Engineer: The target is a bacterial SCP2 sterol-binding domain-containing protein: MSEVSELFDQMASRFDADEWGGTEATMEFNITGDDGGTWTAHIEDGSLRVEEGPAEEPTMSLTCSAEDFVKIANGELNGVNAFMMGKLKIDGEMSLAMKLQTLLS

The starting antibody Fv, numbered sequentially along each chain, is: VH: QVQLQESGPGLVKPSETLSLTCTVSGGSISNSFQLWTWIRQSPGKGLEWIGHILSPERIHYNPSLKSRLTISIDTSKTQFSLKLSSVTAADTAIYYCVRYDLETGTDIWGQGTMVTVSS VL: DIQMTQSPSSLSASVGDRVTITCQASQDIDTLLNWYQQKPGKAPKLLIYDASKLQTGVPSRFSGSGSGTDFTFTISSLQPEDIATYFCQHLANLKSAFGGGTKVEIK

The two are predicted to dock like this:
């Protein structure tokens, strides 16, 4: 099991309904490089579920290397700073990206 | 090709509000991967970042100016604006609007507009 | 707030000299640092972004290095056309700030 896949396995346990209150979103994660892959996180009715594979019509699509994704989760690279450096590419609702760090750490 | 142009009064009286508009041509402001930025430069001082727009609901300000500062955006007119209240001679500067592309590290600068604060 | 301390405030060097300018951030900014050249009467020109990446069309005698809090800008062989003021800028924590600038002159 890769570090990336472990982060997605743990994502639901880190979800805070109060932090995300009322948000409905489909977030597609395209993790590139070794140990990469595609995951989709669904937020609805105050809960989050994660599945492997792409989304049909994501609210937001994020592309990031496995190394940078793990660095963000480990606190070695701040998620906001990664966005400001162009290491984190986002299509769709950029406001969702500002909350992603809470799902990874 | 994207071009930026500053417009507004070149002379403002002390205690009044400085108001500038940046007009964007050849592109749109709805792109969320770009910083739409105000920067100024006064004689004897260096470059000073005033603030920038990350997205329509995310506008960030220089803390030293924040109490007097409003930056706003009108995506339908492809414009963003600066209002600085209670100006003094220290606000005399050339004001630039700038687009910085977060993905490619490229920038586009307006020509700059001189604003003088004088009675 | 992140403060940028740029050194020196001015320098004078001969054509062909290696010129070094530094910027220090008051806290970690990763590599979110740009270097600009400004000639009198002109808007600044971006030379280096993301601490070390050379912008298209910029001569290879210009370089940048560093991460975290300590950053260096180098002109490997100073040319007459390099007379200008140079500025660093950070883009960390959704905000920005410029260093105080370095005026470079030829002896």
């Amino acid at each position: 099991m890769s570090e990336v896949s472990e982060l997605f396995d743990q994502m639901a346990s880190r979800f805070d309904a109060d932090e995300w209150g009322g948000t409905e979103a489909t977030m597609e994660f395209n993790i590139t490089g070794d140990d990469g892959g595609t995951w989709t996180a669904h937020i609805e009715d105050g809960s989050l579920r994660v599945e492997e594979g792409p989304a049909e019509e994501p609210t937001m699509s994020l592309t990031c290397s496995a190394e940078d994704f793990v660095k963000i989760a480990n606190g070695e690279l701040n998620g906001v700073n990664a966005f400001m450096m162009g290491k984190l590419k986002i299509d769709g609702e950029m406001s969702l990206a500002m909350k992603l760090q809470t799902l990874l750490s | 090709q994207v071009q930026l142009q500053e417009s507004g009064p070149g002379l403002v009286k002390p205690s009044e509000t400085l108001s500038l508009t940046c007009t964007v041509s050849g592109g749109s402001i709805s792109n969320s991967f770009q910083l739409w930025t105000w920067i100024r430069q006064s004689p004897g001082k260096g470059l000073e970042w005033i603030g920038h727009i990350l997205s329509p609901e995310r506008i960030h300000y220089n803390p030293s100016l924040k109490s007097r500062l409003t930056i706003s955006i009108d995506t339908s007119k492809t414009q963003f604006s600066l209002k600085l209240s209670s100006v003094t001679a220290a606000d005399t500067a050339i004001y630039y609007c700038v687009r910085y592309d977060l993905e490619t590290g490229t920038d586009i600068w307006g020509q700059g507009t001189m604003v003088t604060v004088s009675s | 707030d992140i403060q940028m301390t740029q050194s020196p405030s001015s320098l004078s060097a001969s054509v062909g000299d290696r010129v070094t300018i530094t910027c220090q951030a008051s806290q970690d900014i990763d590599t979110l640092l740009n270097w600009y050249q400004q000639k009198p009467g002109k808007a600044p020109k971006l030379l280096i972004y993301d601490a070390s990446k050379l912008q298209t069309g910029v001569p290879s005698r210009f370089s940048g290095s560093g991460s975290g809090t300590d950053f260096t800008f180098t002109i490997s062989s100073l040319q007459p056309e390099d007379i200008a003021t140079y500025f660093c800028q950070h883009l960390a924590n959704l905000k920005s700030a410029f260093g105080g600038g370095t005026k470079v002159e030829i002896k």

Analyst: All structures and outcomes here are computed, not measured.

Engineer: Would you expect VH L54→I, VH Y100→K and VL N93→D to loosen this binder's hold on the target?

Analyst: No, the predicted hold tightens, and this becomes the incumbent. In CDR-H2, the branched I54 rests against target F83, which leucine only grazed. VL D93 now brushes target V80 and N81, while VH position 100 stays out of steady contact. VH F33 loses target F83 and I90. No single substitution can take the credit.

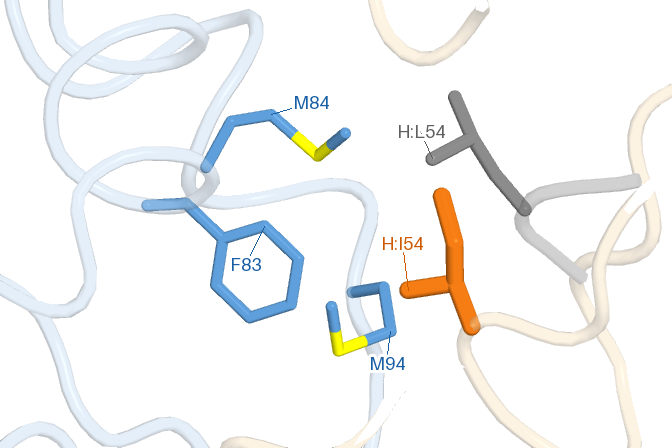
VH L54→I near target F83, M84 and M94, with the old side chain gray, the new one orange and target residues blue. The close-ups each come from a single predicted structure, whose polar contacts are dashed; the discussion ignores those that don't recur across predictions.

Engineer: I'm worried VH S32→G, VH L102→V and VL D30→I might wreck binding. Should I be?

Analyst: Yes, predicted binding is far worse, with no reliable pose. Valine may be too short to replace CDR-H3's L102 against target F83 and M84, and isoleucine cannot make VL D30's hydrogen bond to target N81.

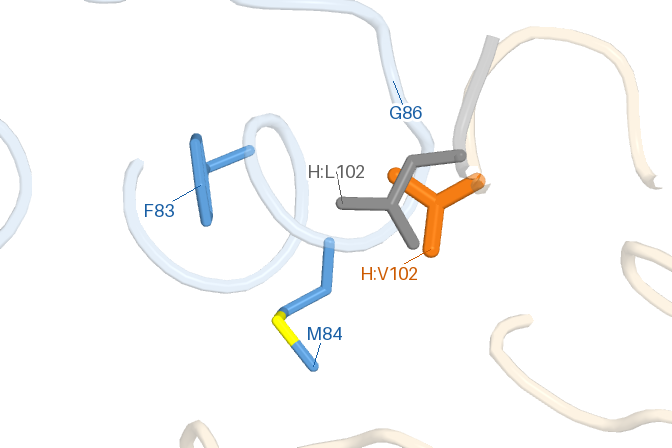
VH L102→V, overlaid near target F83 and M84.

Engineer: Would VH T106→I with VL D93→N be a gain or a loss?

Analyst: Neither, by prediction, so the incumbent stays. VH position 106 has no steady contact either way. VL N93 makes a backbone hydrogen bond to target N81, without an evident benefit.

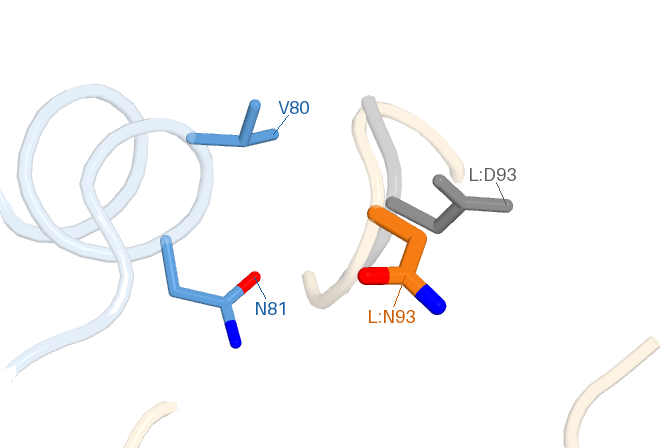
VL D93→N beside target V80 and N81.

Engineer: Choose one label for VH F33→M with VL L94→E: beneficial, detrimental or neutral.

Analyst: Beneficial, by a large predicted margin, and both carry forward. In CDR-H1, M33 keeps phenylalanine's contacts with target L88 and K89 and adds F83 and I90, perhaps because it is more flexible. In CDR-L3, E94 gives up target M84, stays against V80 and makes a backbone hydrogen bond to N81. VL D30 loses its own bond to N81.

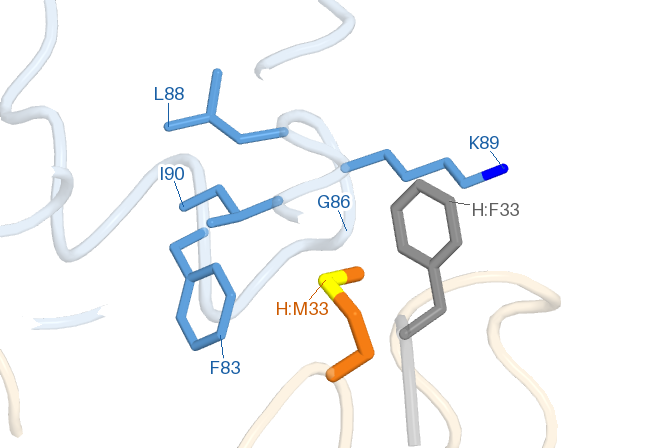
VH F33→M among target F83, L88, K89 and I90.

Engineer: Would you expect VL L32→F and VL E94→D to loosen the hold?

Analyst: Yes, the modelled hold loosens greatly, and no convincing pose emerges. L32, in CDR-L1, nestles against target L77, N81 and M85, where a ring may fit poorly. Aspartate keeps E94's charge but shortens its reach.

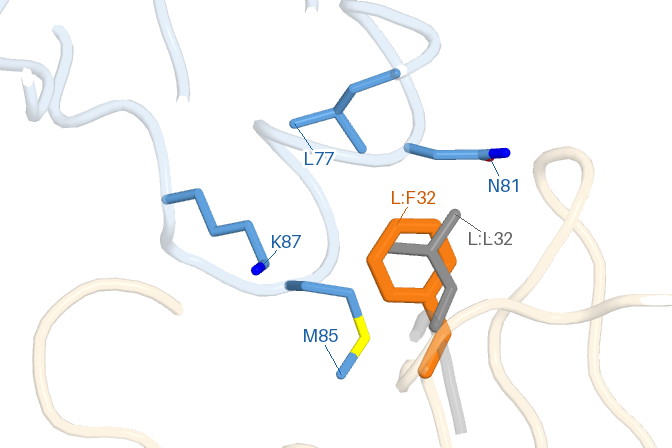
VL L32→F near target L77, N81 and M85.

Engineer: Should I worry about VL L32→Q, D93→E and E94→A?

Analyst: Yes, binding is predicted to be far worse, and the placement is uncertain. Glutamine puts a polar group where leucine met target L77 and M85. The other substitutions alter the residues whose backbones bond to target N81, and alanine offers V80 less surface.

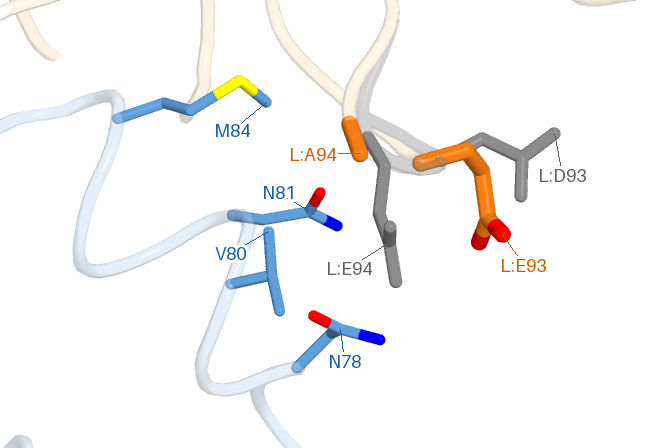
VL E94→A and D93→E, overlaid near target V80 and N81.

Engineer: Is VL L32→Y with VL D50→Y a gain or a loss?

Analyst: A large predicted loss, without a dependable pose. Tyrosine cannot keep the salt bridge from CDR-L2's D50 to target K87. Both original residues also touch target M85, which the rings might crowd.

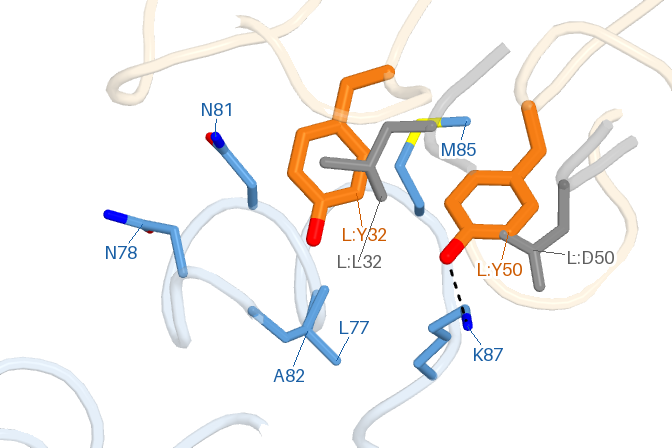
VL L32→Y and D50→Y around target N81, M85 and K87.

Engineer: Which label fits VH I54→K with VL Y49→L?

Analyst: Strongly detrimental in the prediction, which settles on no pose. VH I54 lies against target V80, F83 and M84, a greasy patch unlikely to welcome a charge. Framework residue VL Y49 only skims target M85, so I suspect the lysine more.

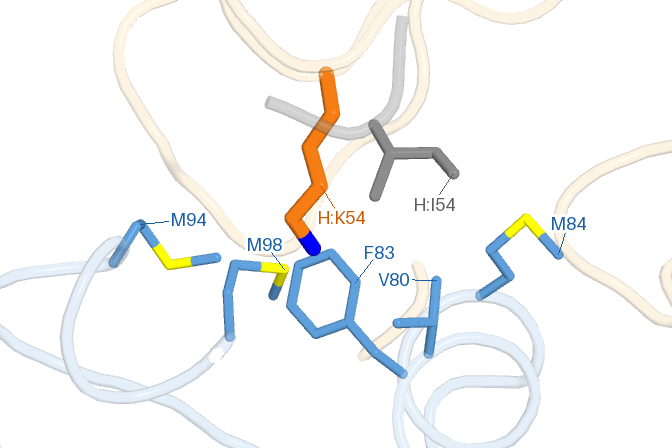
VH I54→K, overlaid near target V80, F83 and M84.

Engineer: Would VL L32→R, L91→Y and E94→G loosen the hold?

Analyst: Yes, the predicted hold is much looser, in a different pose. R32 bonds to the backbone of target F83 and L88, and G94 to that of M84. But Y91 only grazes M84, where leucine pressed against M84 and M85. The new hydrogen bonds apparently don't replace the lost packing.

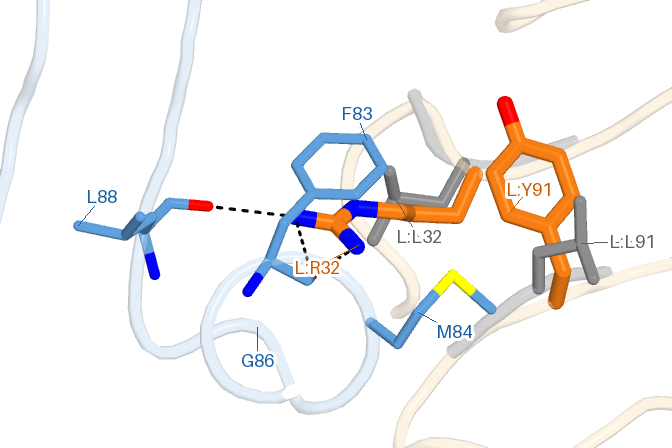
VL L32→R and L91→Y, overlaid near target F83, M84 and L88.

Engineer: Might VH N31→Y, VL E94→G and VL K95→T wreck binding?

Analyst: They are predicted to worsen it. VL G94 loses the backbone bond to target N81 and hardly reaches V80, a plausible cause. The other substitutions shed only faint contacts, VH N31's with target M94 and VL K95's with M84.

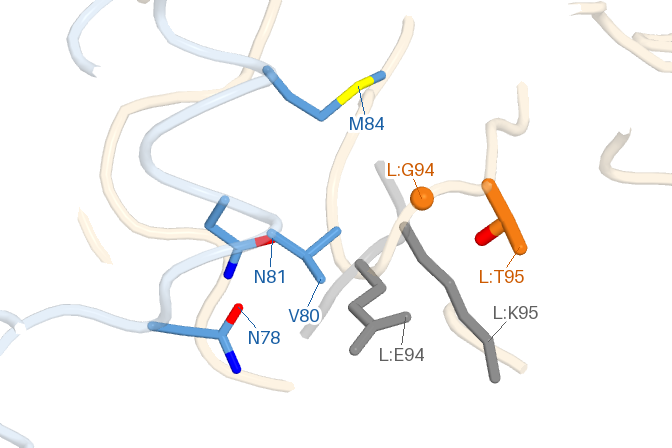
VL E94→G and K95→T near target V80, N81 and M84.

Engineer: Gain or loss for VH S32→T with VL T31→Y?

Analyst: A large computed loss, with no trustworthy pose. VH S32 only brushes target I90 and M94, and VL T31 brushes K87. Both replacements are larger, but such slight contacts don't explain the result.

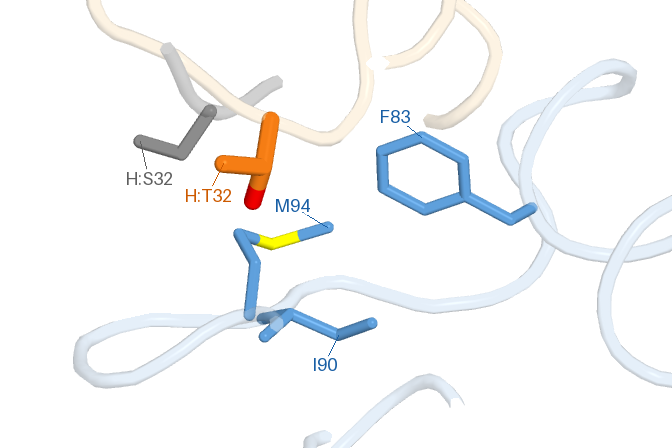
VH S32→T, overlaid near target I90 and M94.

Engineer: Choose a label for VH S32→A with VL A92→Y.

Analyst: Beneficial, as predicted, and this is the new incumbent. VL Y92 lays its side chain against target N81, which alanine scarcely reached, while VH A32 just grazes target M94. The pose shifts: VL D93 gains a hydrogen bond to N81, VH M33 trades K89 for M98, and VH E103 meets F83 as VH I54 leaves it. Either substitution could drive this.

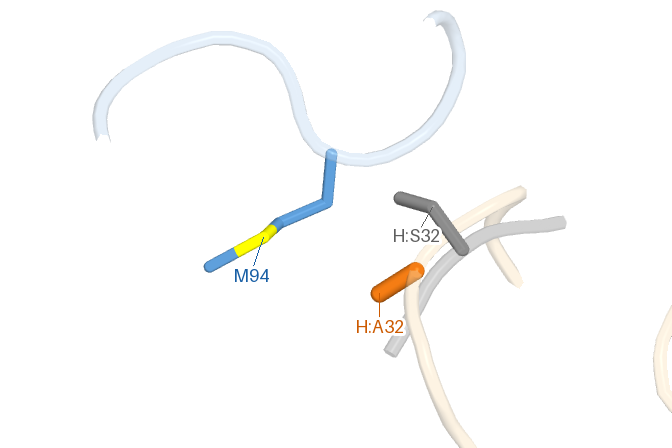
VH S32→A, overlaid beside target M94.

Engineer: Would you expect VL D50→W and VL E94→H to loosen the hold?

Analyst: Yes, the predicted hold is far looser and the pose unresolved. In the incumbent, E94 hydrogen-bonds to N78 in a target loop and lies against V80, which histidine may not reproduce. Tryptophan adds considerable bulk where D50 only skims target M84 and M85.

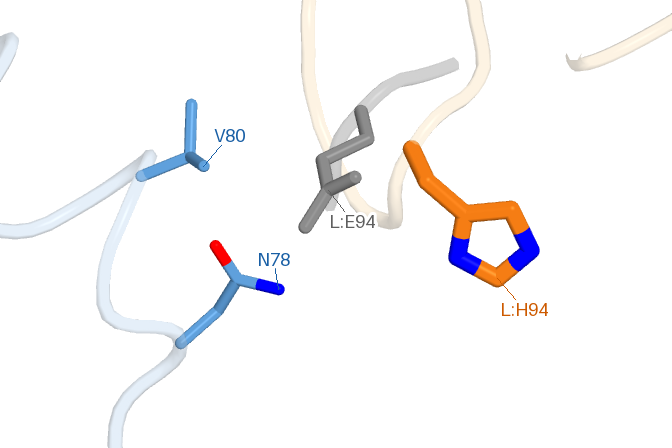
VL E94→H, overlaid near target N78 and V80.

Engineer: I'm worried about VL L32→I with VL E94→I. Should I be?

Analyst: Yes, predicted binding falls sharply. I32 retains leucine's contacts with target N81, M84 and M85. I94 still touches V80 but cannot hydrogen-bond to N78. That points to position 94, though isoleucine's shape at 32 could matter too.

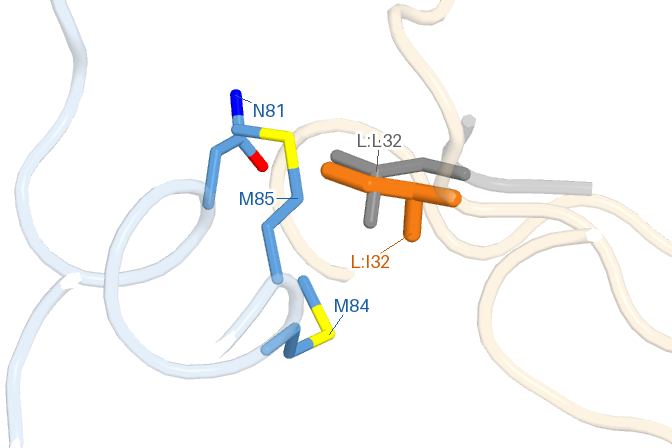
VL L32→I against target N81, M84 and M85.

Engineer: Would VH R58→Y with VL K53→R be a gain or a loss?

Analyst: A large predicted loss. In CDR-H2, Y58 adds target F83 and M94 to arginine's contact with M98, while VL R53 loses a faint touch on M84. The pose shifts, with VH M33 and I54 leaving M98 and VH E103 leaving F83. The ring's gains may come at its neighbours' expense.

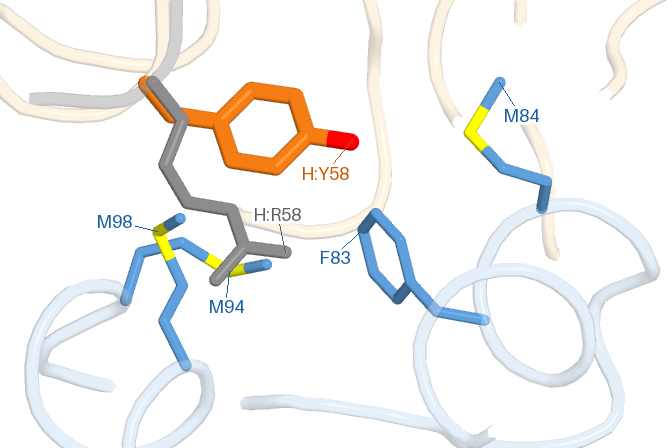
VH R58→Y, overlaid near target F83, M94 and M98.

Engineer: And your label for VH M33→W, VH L102→F and VL L32→F?

Analyst: Detrimental, by a wide computed margin. VH W33 spreads onto target V80, M94 and A97, but the pose shifts, and both VH F102 and VL F32 lose target M84. Broader aromatic contact need not mean a better fit.

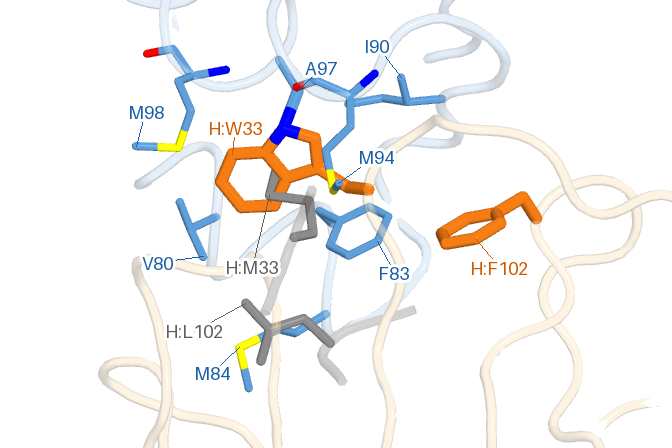
VH M33→W and L102→F among target V80, F83, M84, M94 and M98.

Engineer: Would VH K100→Q and VL L32→G loosen the hold?

Analyst: Yes, greatly, in the prediction. VH position 100 has no steady contact either way. VL G32 abandons target N81 and M84 and only grazes M85, and the pose shifts. Losing leucine's side chain seems the likelier cause.

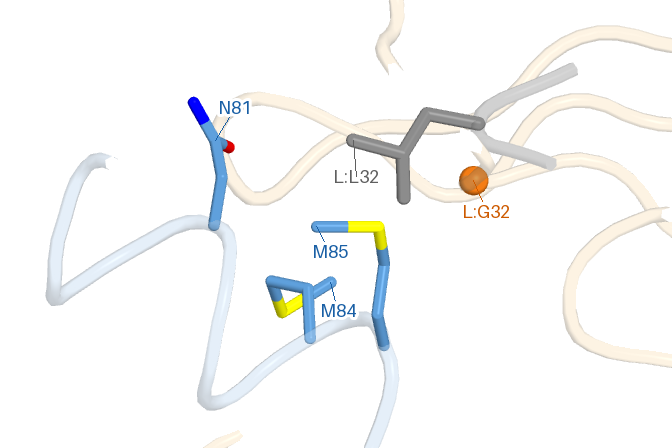
VL L32→G beside target N81, M84 and M85.

Engineer: Should I fear for binding with VH L102→W and VL D30→K?

Analyst: Yes, it is predicted to be far worse, with no credible pose. Tryptophan may overfill VH L102's place against target F83 and M84, and lysine reverses VL D30's charge beside target M85.

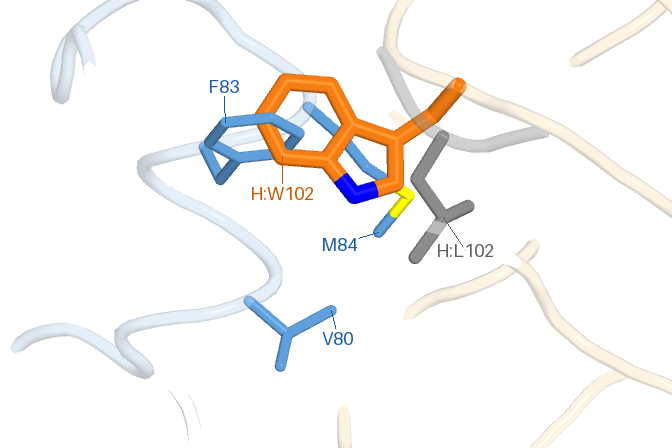
VH L102→W, overlaid near target V80, F83 and M84.

Engineer: Which design comes out best?

Analyst: The round 12 incumbent, with a confidently modelled interface and far better predicted binding than the start. It carries VH S32→A, F33→M, L54→I and Y100→K, plus VL A92→Y, N93→D and L94→E: VH: QVQLQESGPGLVKPSETLSLTCTVSGGSISNAMQLWTWIRQSPGKGLEWIGHIISPERIHYNPSLKSRLTISIDTSKTQFSLKLSSVTAADTAIYYCVRKDLETGTDIWGQGTMVTVSS VL: DIQMTQSPSSLSASVGDRVTITCQASQDIDTLLNWYQQKPGKAPKLLIYDASKLQTGVPSRFSGSGSGTDFTFTISSLQPEDIATYFCQHLYDEKSAFGGGTKVEIK

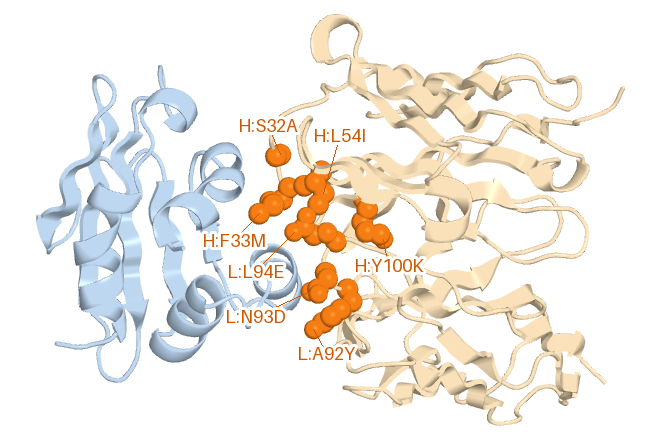
The final complex, with the target pale blue, the binder pale orange and side chains that differ from the start as orange spheres.

Engineer: What does this target want from a binder?

Analyst: The predictions favor medium-sized hydrophobic side chains against its helical F83, M84, M85 and M98. VH M33, I54 and L102 and VL L32 and L91 supply them, with VH R58 also resting on M98. At the polar edge, they favor VL Y92 against target N81, VL D93 bonding to it, though asparagine looked comparable earlier, and VL E94 reaching target N78 while covering V80.

They disfavor rings at VL 32 and 50 and VH 58 and 102, and a positive charge at VH 54. Every variant replacing VL L32, VL E94 or VH L102 fared worse. Those substitutions always came with others, so each preference remains an inference.